Side-chain substitutions in a minibinder against a bacterial DUF3558 protein

The target was a DUF3558 domain-containing protein from bacteria.

Target sequence: MLAILVVALFSATAHWSHAAENGKGCDLVTKEEVEKITGERIDKVEVQSGYGNCLYHRNVNIFGQRVQAPLVTVGYTKSDVQARWNYWNSRPDKEVVHGLGDGAVWSPGDAFLVCRIKGGLLMISVWGSDEKTKKKRIAVSLAKIAVPRVRP

Starting binder sequence: SAEKRALLRALLTMLEGSPATYRRLRREVRRALAELFPAVPNPVIDEAMARFDRISEGEVGEEGKREIREILRELAEVNRREAERRGFSRDL

The predicted pose of the binder on its target:
């Protein structure tokens, strides 16, 4: 009986810790902040299962079809930090972003920002057909909002 | 997803249709590719567009339709690989 209660309590505590980590990206920027920075209405916010990334979707009309598509993804991970950082920091097209977290790089080819902060990586993707310069501005603006909200 | 499948069907209709329709809707074709394959880098999307431009210089026959579907399959594979590299789900 006591061992069962300890396992149940430990399982609940472990699940709580995982749930708090899961969806961490959605705690870093609000839908309204994404709308202000991108200039687009966000029609759905979704936690991506298994990764803790937050997806900000909008509806678009393409060929007369209404399609719900991701515009921005925000995530934070402490998994494989050095390997992920080395990959993005070694890209030949990388652009160093100064004054952001503990180090940040932008990949214009992938429209992807990686920022070291609190021993992990803040990761921001900007999707869709906008030009590279606008996408970088969006990603950096979102990161400036997200960085002070990251918890150790 | 149902929305992604509907967009893909609409895209195939545009690409396999008349060259004049493709040229009129070229911007929307590129938007559709970017939405269907959000992890694909812009240069890869641009190369696919160049291939579609070449196919649409004349009537799209059975060879052209086969090539269109091959290009889309290649883009889907790039999208899958790049999403995994970034730590995103392929559900996008």
């Amino acid at each position: 009986m006591l061992a069962i209660l300890v396992v149940a309590l430990f399982s609940a505590t472990a699940h709580w810790s995982h749930a708090a980590e899961n969806g961490k990206g959605c705690d870093l920027v609000t839908k309204e902040e994404v709308e202000k920075i991108t200039g687009e209405r966000i029609d759905k916010v979704e936690v991506q299962s298994g990764y803790g990334n937050c997806l900000y979707h909008r509806n678009v009309n393409i060929f007369g079809q209404r399609v719900q598509a991701p515009l921005v993804t925000v995530g934070y991970t402490k998994s494989d930090v050095q390997a992920r950082w080395n990959y993005w920091n070694s890209r030949p097209d990388k652009e160093v972003v100064h004054g952001l977290g503990d180090g940040a790089v932008w990949s214009p080819g992938d429209a992807f920002l990686v920022c070291r902060i609190k021993g992990g990586l803040l990761m921001i993707s900007v999707w869709g057909s906008d030009e590279k310069t606008k996408k970088k501005r969006i990603a950096v603006s979102l990161a400036k909002i997200a960085v002070p909200r990251v918890r150790p | 997803s149902a929305e992604k499948r509907a967009l893909l069907r609409a895209l195939l209709t545009m690409l396999e249709g008349s060259p004049a329709t493709y040229r009129r809707l070229r911007r929307e074709v590129r938007r559709a590719l970017a939405e269907l394959f959000p992890a694909v880098p812009n240069p890869v999307i641009d190369e696919a567009m160049a291939r579609f431009d070449r196919i649409s210089e004349g009537e799209v026959g059975e060879e052209g339709k086969r090539e269109i579907r091959e290009i889309l399959r290649e883009l889907a594979e790039v999208n899958r690989r790049e999403a995994e590299r970034r730590g995103f789900s392929r559900d996008l």

All structures and binding changes described here came from computer predictions for each variant, and none was measured.

The starting binder served as the first template, the best design so far, to which substitutions were added. The first design combined Ala10Val, where alanine had touched target Phe63, with Leu92Ala, at a terminal leucine resting on target Leu55. According to the model, the pair likely diminished binding, and it was dropped. No reliable bound arrangement emerged, so contacts could not explain the loss.

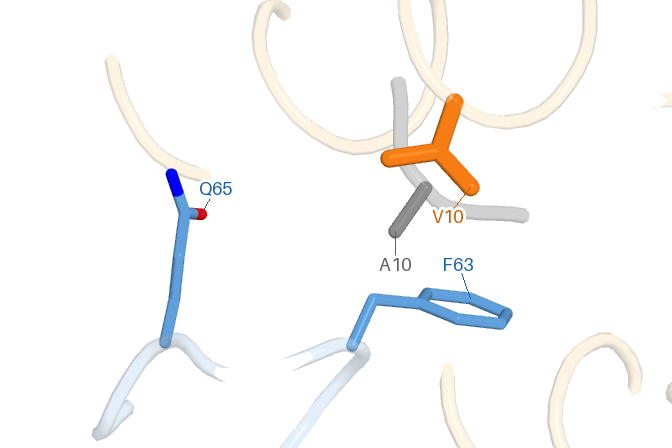
Ala10Val beside target Phe63 and Gln65, with the old side chain gray, the new one orange and target residues blue. Here and below, any dashes link polar atoms that lie close in one sampled model; the text counts only contacts that most of the models share.

The second design paired Ala10Arg, again beside target Phe63, with Arg31Glu in helix 2, where arginine had touched target Ile62 and hydrogen-bonded to the Asn61 backbone. The predicted binding outlook was neutral, and the template stayed. In a shifted pose, binder Arg10 lay against target Phe63 and Gln65 and hydrogen-bonded to the Phe63 backbone, while binder Glu31 kept only the Ile62 contact. Gains and losses may have cancelled.

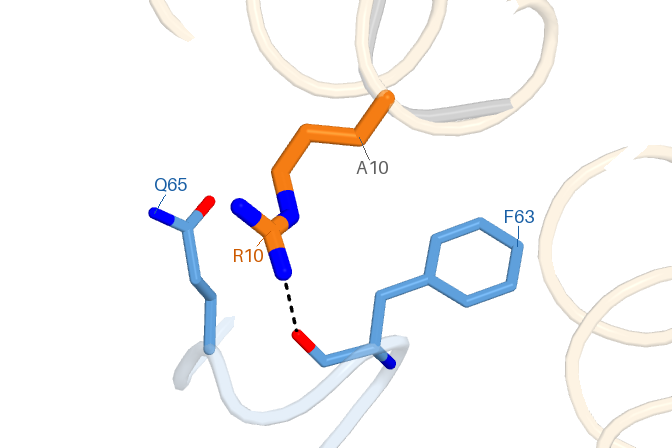
Ala10Arg near target Phe63 and Gln65, with the old binder laid onto the new pose.

Next came Asn42Ile, Pro43Leu and Phe88Glu. In helix 3, Asn42 had grazed target Lys132 and Pro43 had no lasting partner, whereas binder Phe88 sat against target Asn53, Thr73, Phe112, Ser125 and Trp127. The modelled interface was plausibly less stable, and none was kept. The binder could not be placed with confidence. Putting a carboxylate against aromatic rings was a possible cause, though untested alone.

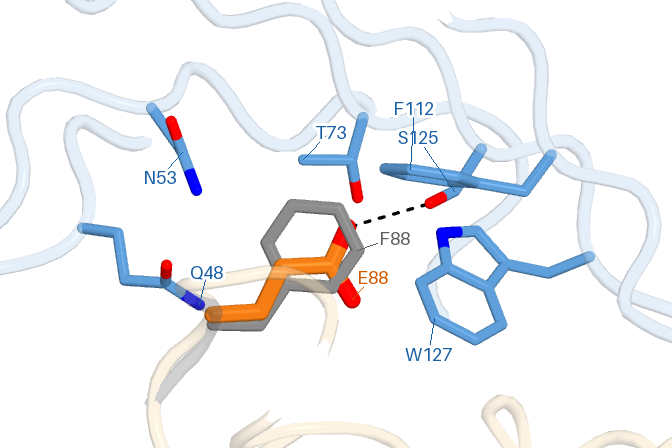
Phe88Glu among target Asn53, Thr73, Phe112, Ser125 and Trp127.

Another design combined Leu7Tyr, Leu11Ile and Ser89Asp. In helix 1, Leu7 had touched target Ile62 and Val67, and Leu11 target Phe63. In the binder's tail, Ser89 met target Tyr51 and Gln48, hydrogen-bonding to the latter through its backbone. Predicted binding trailed that of the template, which was retained. With no dependable pose, the loss could not be traced to any one substitution.

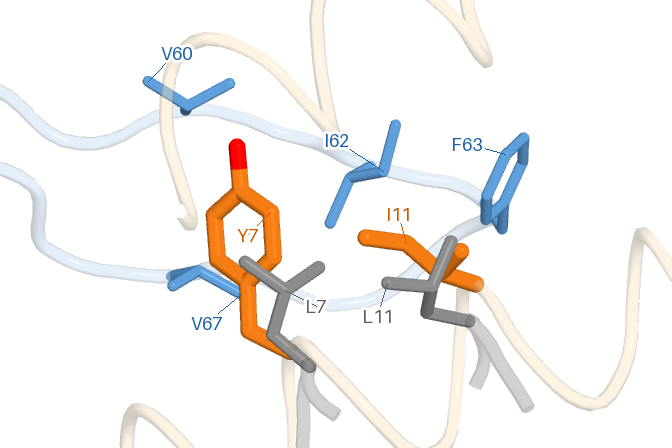
Leu7Tyr and Leu11Ile near target Val60, Ile62, Phe63 and Val67.

Pro43Asp, on its own, replaced the helix 3 proline that lacked a consistent target contact. The variant was predicted to associate about as readily as the template and was not adopted. Aspartate found no regular partner either, which probably explained the indifference.

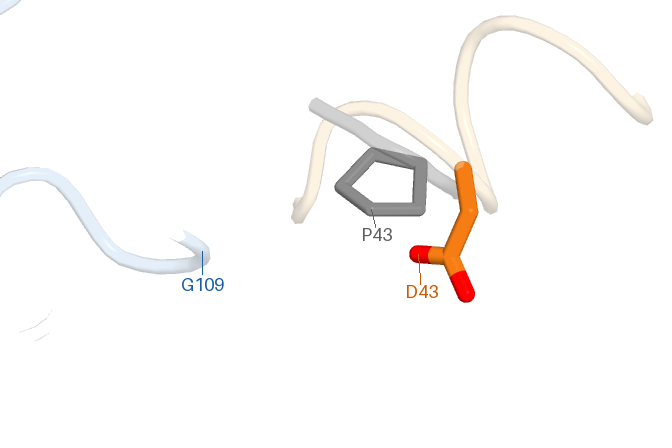
Pro43Asp with target Gly109.

Arg86Lys changed a helix 4 arginine that lay against target Trp88, Asp110 and Phe112, forming a salt bridge with Asp110 and a hydrogen bond to its backbone. Compared with the template, it produced tighter predicted binding, and this design became the new template. Lysine preserved those interactions, while binder Pro41 and Pro43 gained contacts with target Asp110 and Gly109, respectively. Its smaller charged group may have let the binder settle closer.

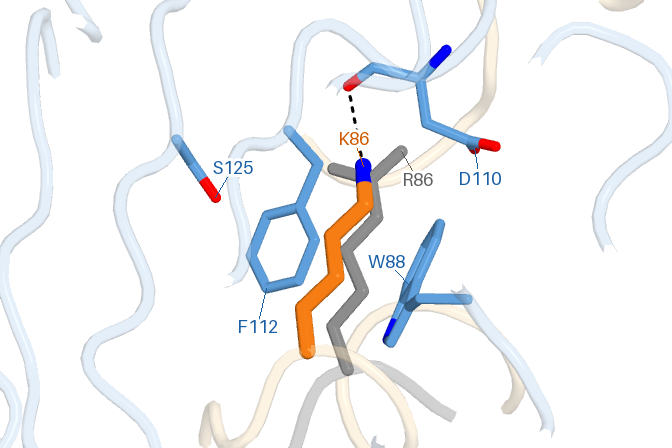
Arg86Lys among target Trp88, Asp110, Phe112 and Ser125.

On that background came Leu7Arg and Leu25Ile. Binder Leu7 had touched target Ile62, Phe63 and Val67, and Leu25, in helix 2, also met the Phe63 ring. The model indicated that binding likely weakened, so both were discarded. Arg7 retained only target Val67, Ile25 hardly reached target Phe63, and helix 2 lost further packing. A long, charged side chain may have suited this greasy patch poorly, although the isoleucine could also have contributed.

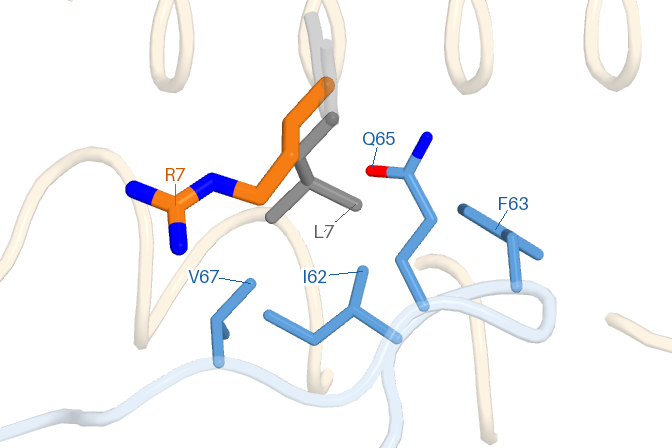
Leu7Arg near target Ile62, Phe63, Gln65 and Val67.

Ala39Lys altered a binder loop residue that had only brushed target Trp127. The computed binding outlook was strongly negative, and alanine stayed. No convincing complex was found, leaving the cause uncertain. Perhaps a space that accommodated a methyl group could not take lysine's length or charge.

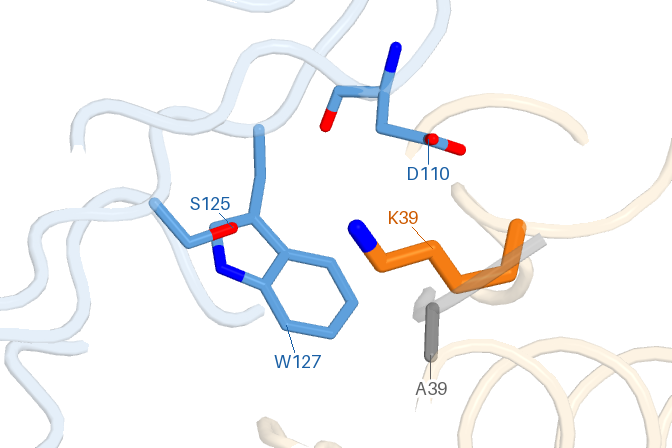
Ala39Lys near target Asp110, Ser125 and Trp127.

Leu11Met, Arg31Lys and Glu35Arg were tried together. Binder Leu11 and Arg31 had touched target Phe63 and Ile62, respectively, while Glu35, in helix 2, formed a salt bridge with target Arg58 and met Val60, Ile62 and Ala69. The modelled interface was plausibly far less stable, and the template stood. There was no trustworthy pose to inspect. Reversing the charge opposite target Arg58 could have turned attraction into repulsion, but that change was not isolated.

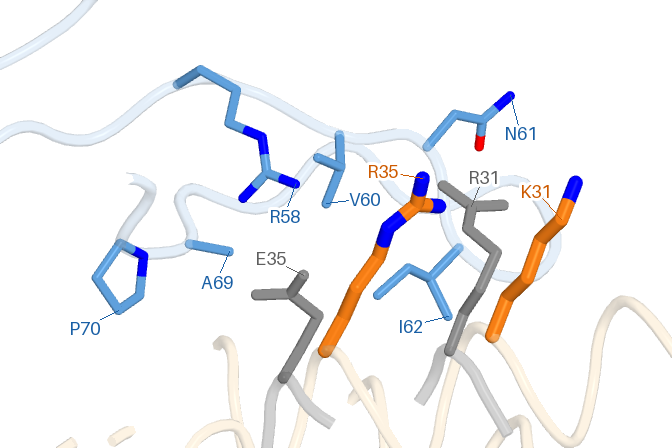
Glu35Arg and Arg31Lys near target Arg58, Val60, Asn61, Ile62 and Ala69.

The next design made Arg85Ser, in helix 4, and Leu92Gly, whose old side chains had rested on target Tyr87 and Trp127, respectively. Its expected binding fell short of the template's, and it was set aside. Ser85 still touched target Tyr87 and added a backbone hydrogen bond to target Trp88, but Gly92 held on to nothing. Both designs that trimmed Leu92 fared worse, hinting that it helped anchor the tail, though each carried another substitution.

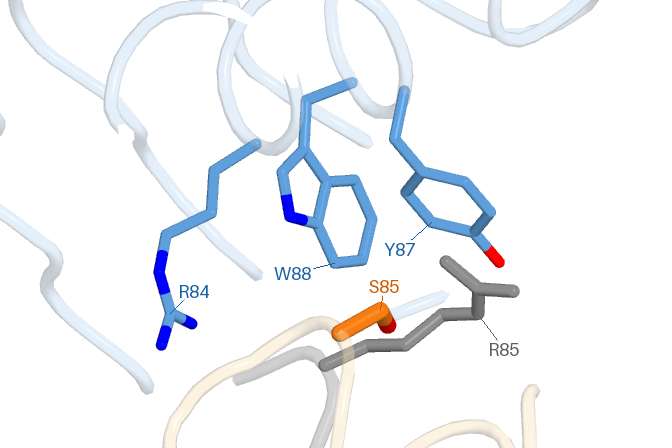
Arg85Ser beside target Arg84, Tyr87 and Trp88.

Pro43Glu revisited the proline, which in this template touched target Gly109. In the prediction, the variant associated about as readily as the template, which remained unchanged. Glu43 formed a salt bridge with target Lys132, something the shorter aspartate had not done earlier. The benefit may have been offset by the lost proline contact or the cost of stripping water from the charges.

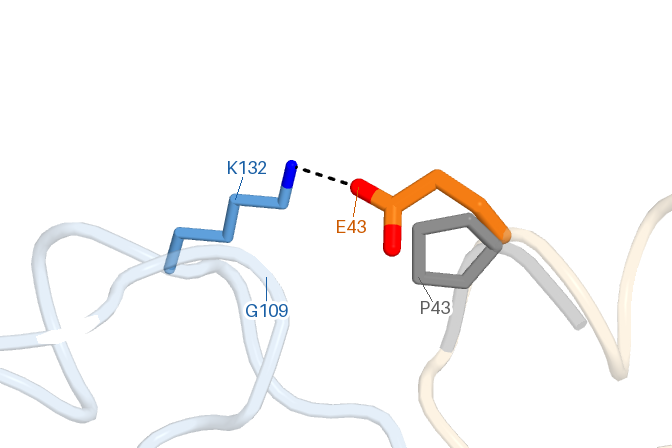
Pro43Glu with target Gly109 and Lys132.

Leu7Val, Phe88Val and Arg90Phe followed. Binder Leu7 had met target Ile62, Phe63 and Val67; in the tail, Phe88 lay against target Asn53, Thr73, Ser125 and Trp127, while Arg90 had no settled partner. Together the substitutions produced much tighter predicted binding, and all entered the template.

Val7 touched target Ile62, Phe63 and Gln65, and nearby binder Lys4 and Ala6 gained contacts. Val88 met target Leu55, Thr73 and Trp127, and Phe90 covered target Leu55, Pro70 and Trp127. Moving the tail's aromatic ring may have matched this nonpolar surface better, while valine may have let helix 1 nestle in. Their separate contributions remained unknown.

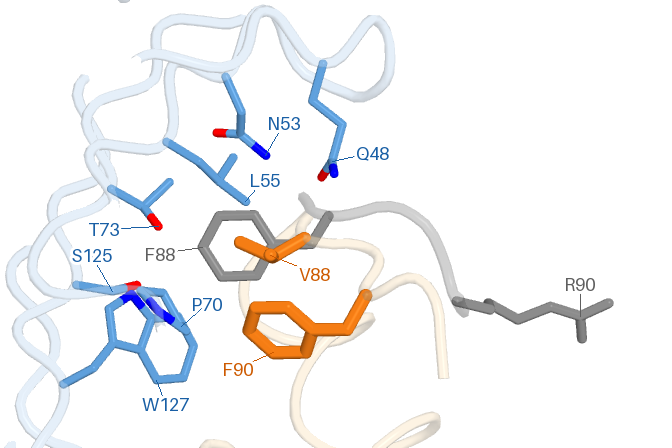
Phe88Val and Arg90Phe among target Asn53, Leu55, Pro70, Thr73 and Trp127.

The following design combined Pro38Ile, Glu84Asp and Gly87Phe. Binder loop residue Pro38 had touched target Pro70, Glu84 in helix 4 skimmed target Arg84, and the Gly87 backbone hydrogen-bonded to target Asn53. By the model's account, binding likely declined, and none was retained. Ile38 added target Trp127, Asp84 hydrogen-bonded to target Tyr51, and Phe87 reached target Tyr51, Thr77, Arg84 and Met123. Binder Glu35 and Arg85 lost interactions, but contacts did not clearly explain the result. Replacing proline and glycine may have disfavored the loops' bound shapes.

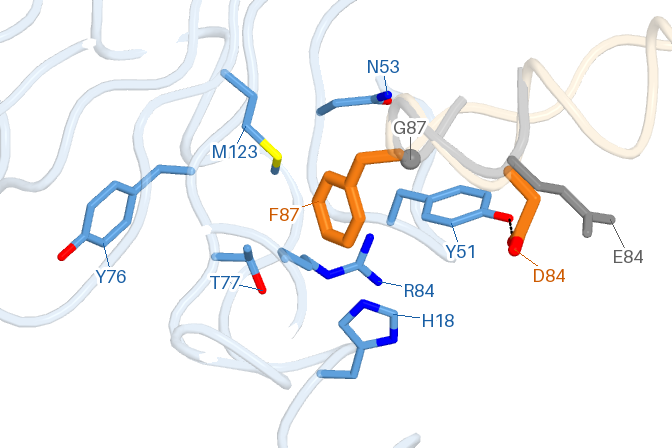
Gly87Phe and Glu84Asp near target Tyr51, Asn53, Thr77, Arg84 and Met123.

Pro43Glu then returned alongside Glu82Ala. The proline now had no persistent contact, and Glu82, in helix 4, sat near the similarly negative target Asp110. The predicted binding outlook was positive, and both joined the template. Glu43 again paired with target Lys132, Ala82 scarcely touched target Asp110, and binder Pro38 and Asn42 gained hydrogen bonds to the backbones of target Gly128 and Ser129. Since Pro43Glu alone had been neutral, relief of repulsion seemed the likelier explanation, although that comparison involved an earlier template.

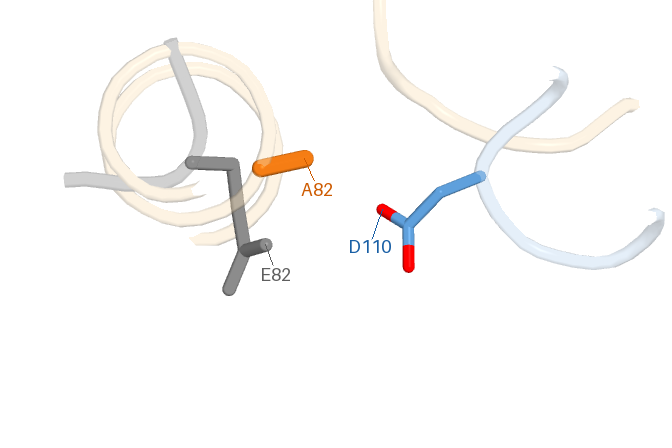
Glu82Ala beside target Asp110.

In helix 1, Lys4Glu and Val7Phe replaced a lysine lying on target Val67 and a valine touching target Ile62, Phe63 and Gln65. The resulting interface was predicted to be much less stable, and the pair was rejected. Glu4 lost steady contact, Phe7 kept only target Phe63, and binder Ala6 and Leu11 lost packing. The bulky ring may have pushed the helix out of position, with the charge reversal possibly adding to the damage.

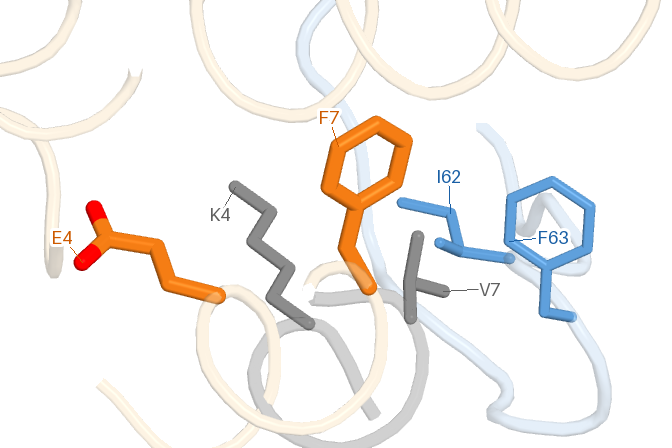
Val7Phe and Lys4Glu with target Ile62 and Phe63, the old binder overlaid on the new pose.

Arg31Lys was next paired with Lys86Ile. Binder Arg31 had hydrogen-bonded to the target's Asn61 backbone, while Lys86 touched target Trp88, Asp110, Phe112 and Trp127 and hydrogen-bonded to the Asp110 backbone. Modelled binding lagged behind that of the template, which was kept. Lys31 preserved its hydrogen bond, but Ile86 retained only target Phe112 and Trp127. That pointed tentatively to position 86, where isoleucine lacked the reach and charge to engage the target's aspartate.

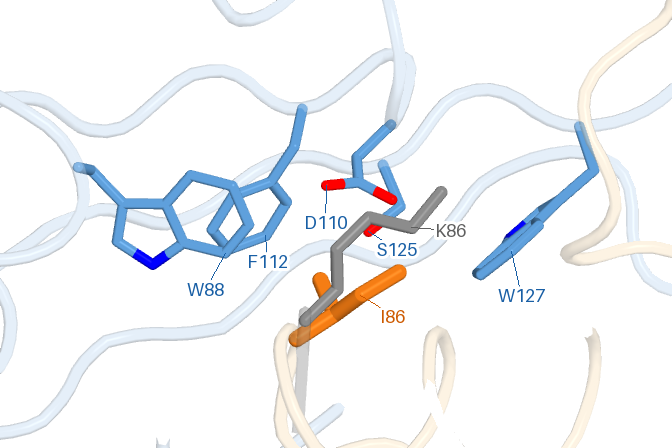
Lys86Ile among target Trp88, Asp110, Phe112 and Trp127.

Met14Val shortened a helix 1 side chain that leaned on target Phe63. The variant was expected to associate about as readily as the template and was not carried forward. Val14 still reached the ring, suggesting that a smaller nonpolar residue sufficed. Elsewhere, binder Glu28 gained a hydrogen bond to the target's Phe63 backbone, while binder Val7 and Pro38 lost interactions.

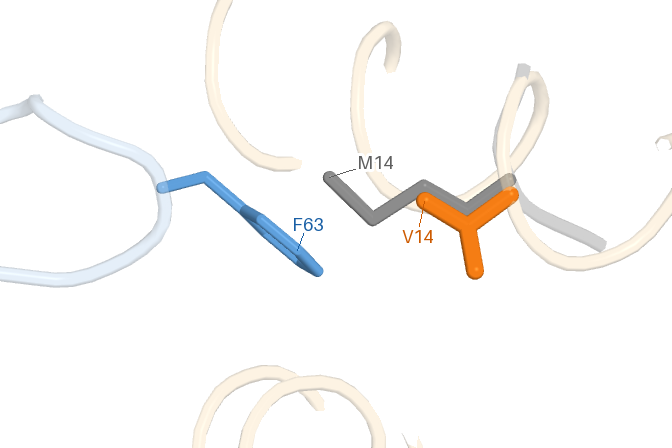
Met14Val beside target Phe63.

The best design overall carried Leu7Val, Pro43Glu, Glu82Ala, Arg86Lys, Phe88Val and Arg90Phe. Its predicted binding ranked far above that of the starting binder, and its interface was modelled with confidence.

Final binder sequence: SAEKRAVLRALLTMLEGSPATYRRLRREVRRALAELFPAVPNEVIDEAMARFDRISEGEVGEEGKREIREILRELAEVNRRAAERKGVSFDL

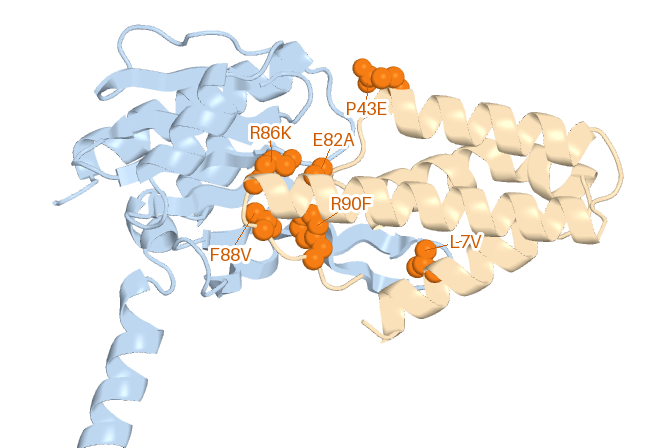
The whole final complex, with the target pale blue, the binder pale orange and side chains that differ from the start as orange spheres.

The predictions favored a binder that covered two largely nonpolar areas of the target. Around target Ile62 and Phe63, that meant small or medium hydrophobic side chains at binder positions 7, 10, 11, 14 and 32, with some latitude at 10 and 14. Around target Pro70 and Trp127, it meant binder Pro38, a small Ala39, a hydrophobic residue at 88 and, alongside valine there, an aromatic ring at 90.

The favored polar arrangement placed lysine at binder position 86 beside target Asp110, an uncharged residue at 82, and glutamate at 35 opposite target Arg58. Binder Glu43 could pair with target Lys132, though alone it brought no predicted gain. Binder Arg31 and the backbones of Gly87 and Ser89 supplied hydrogen bonds to target Asn61, Asn53 and Gln48, respectively.

The clearest single thing to avoid in the binder was lysine at 39. On the less direct evidence of combined substitutions, the predictions also disfavored aromatic residues or arginine at 7, positive charge at 35, isoleucine at 86, negative charge at 88 and trimming Leu92.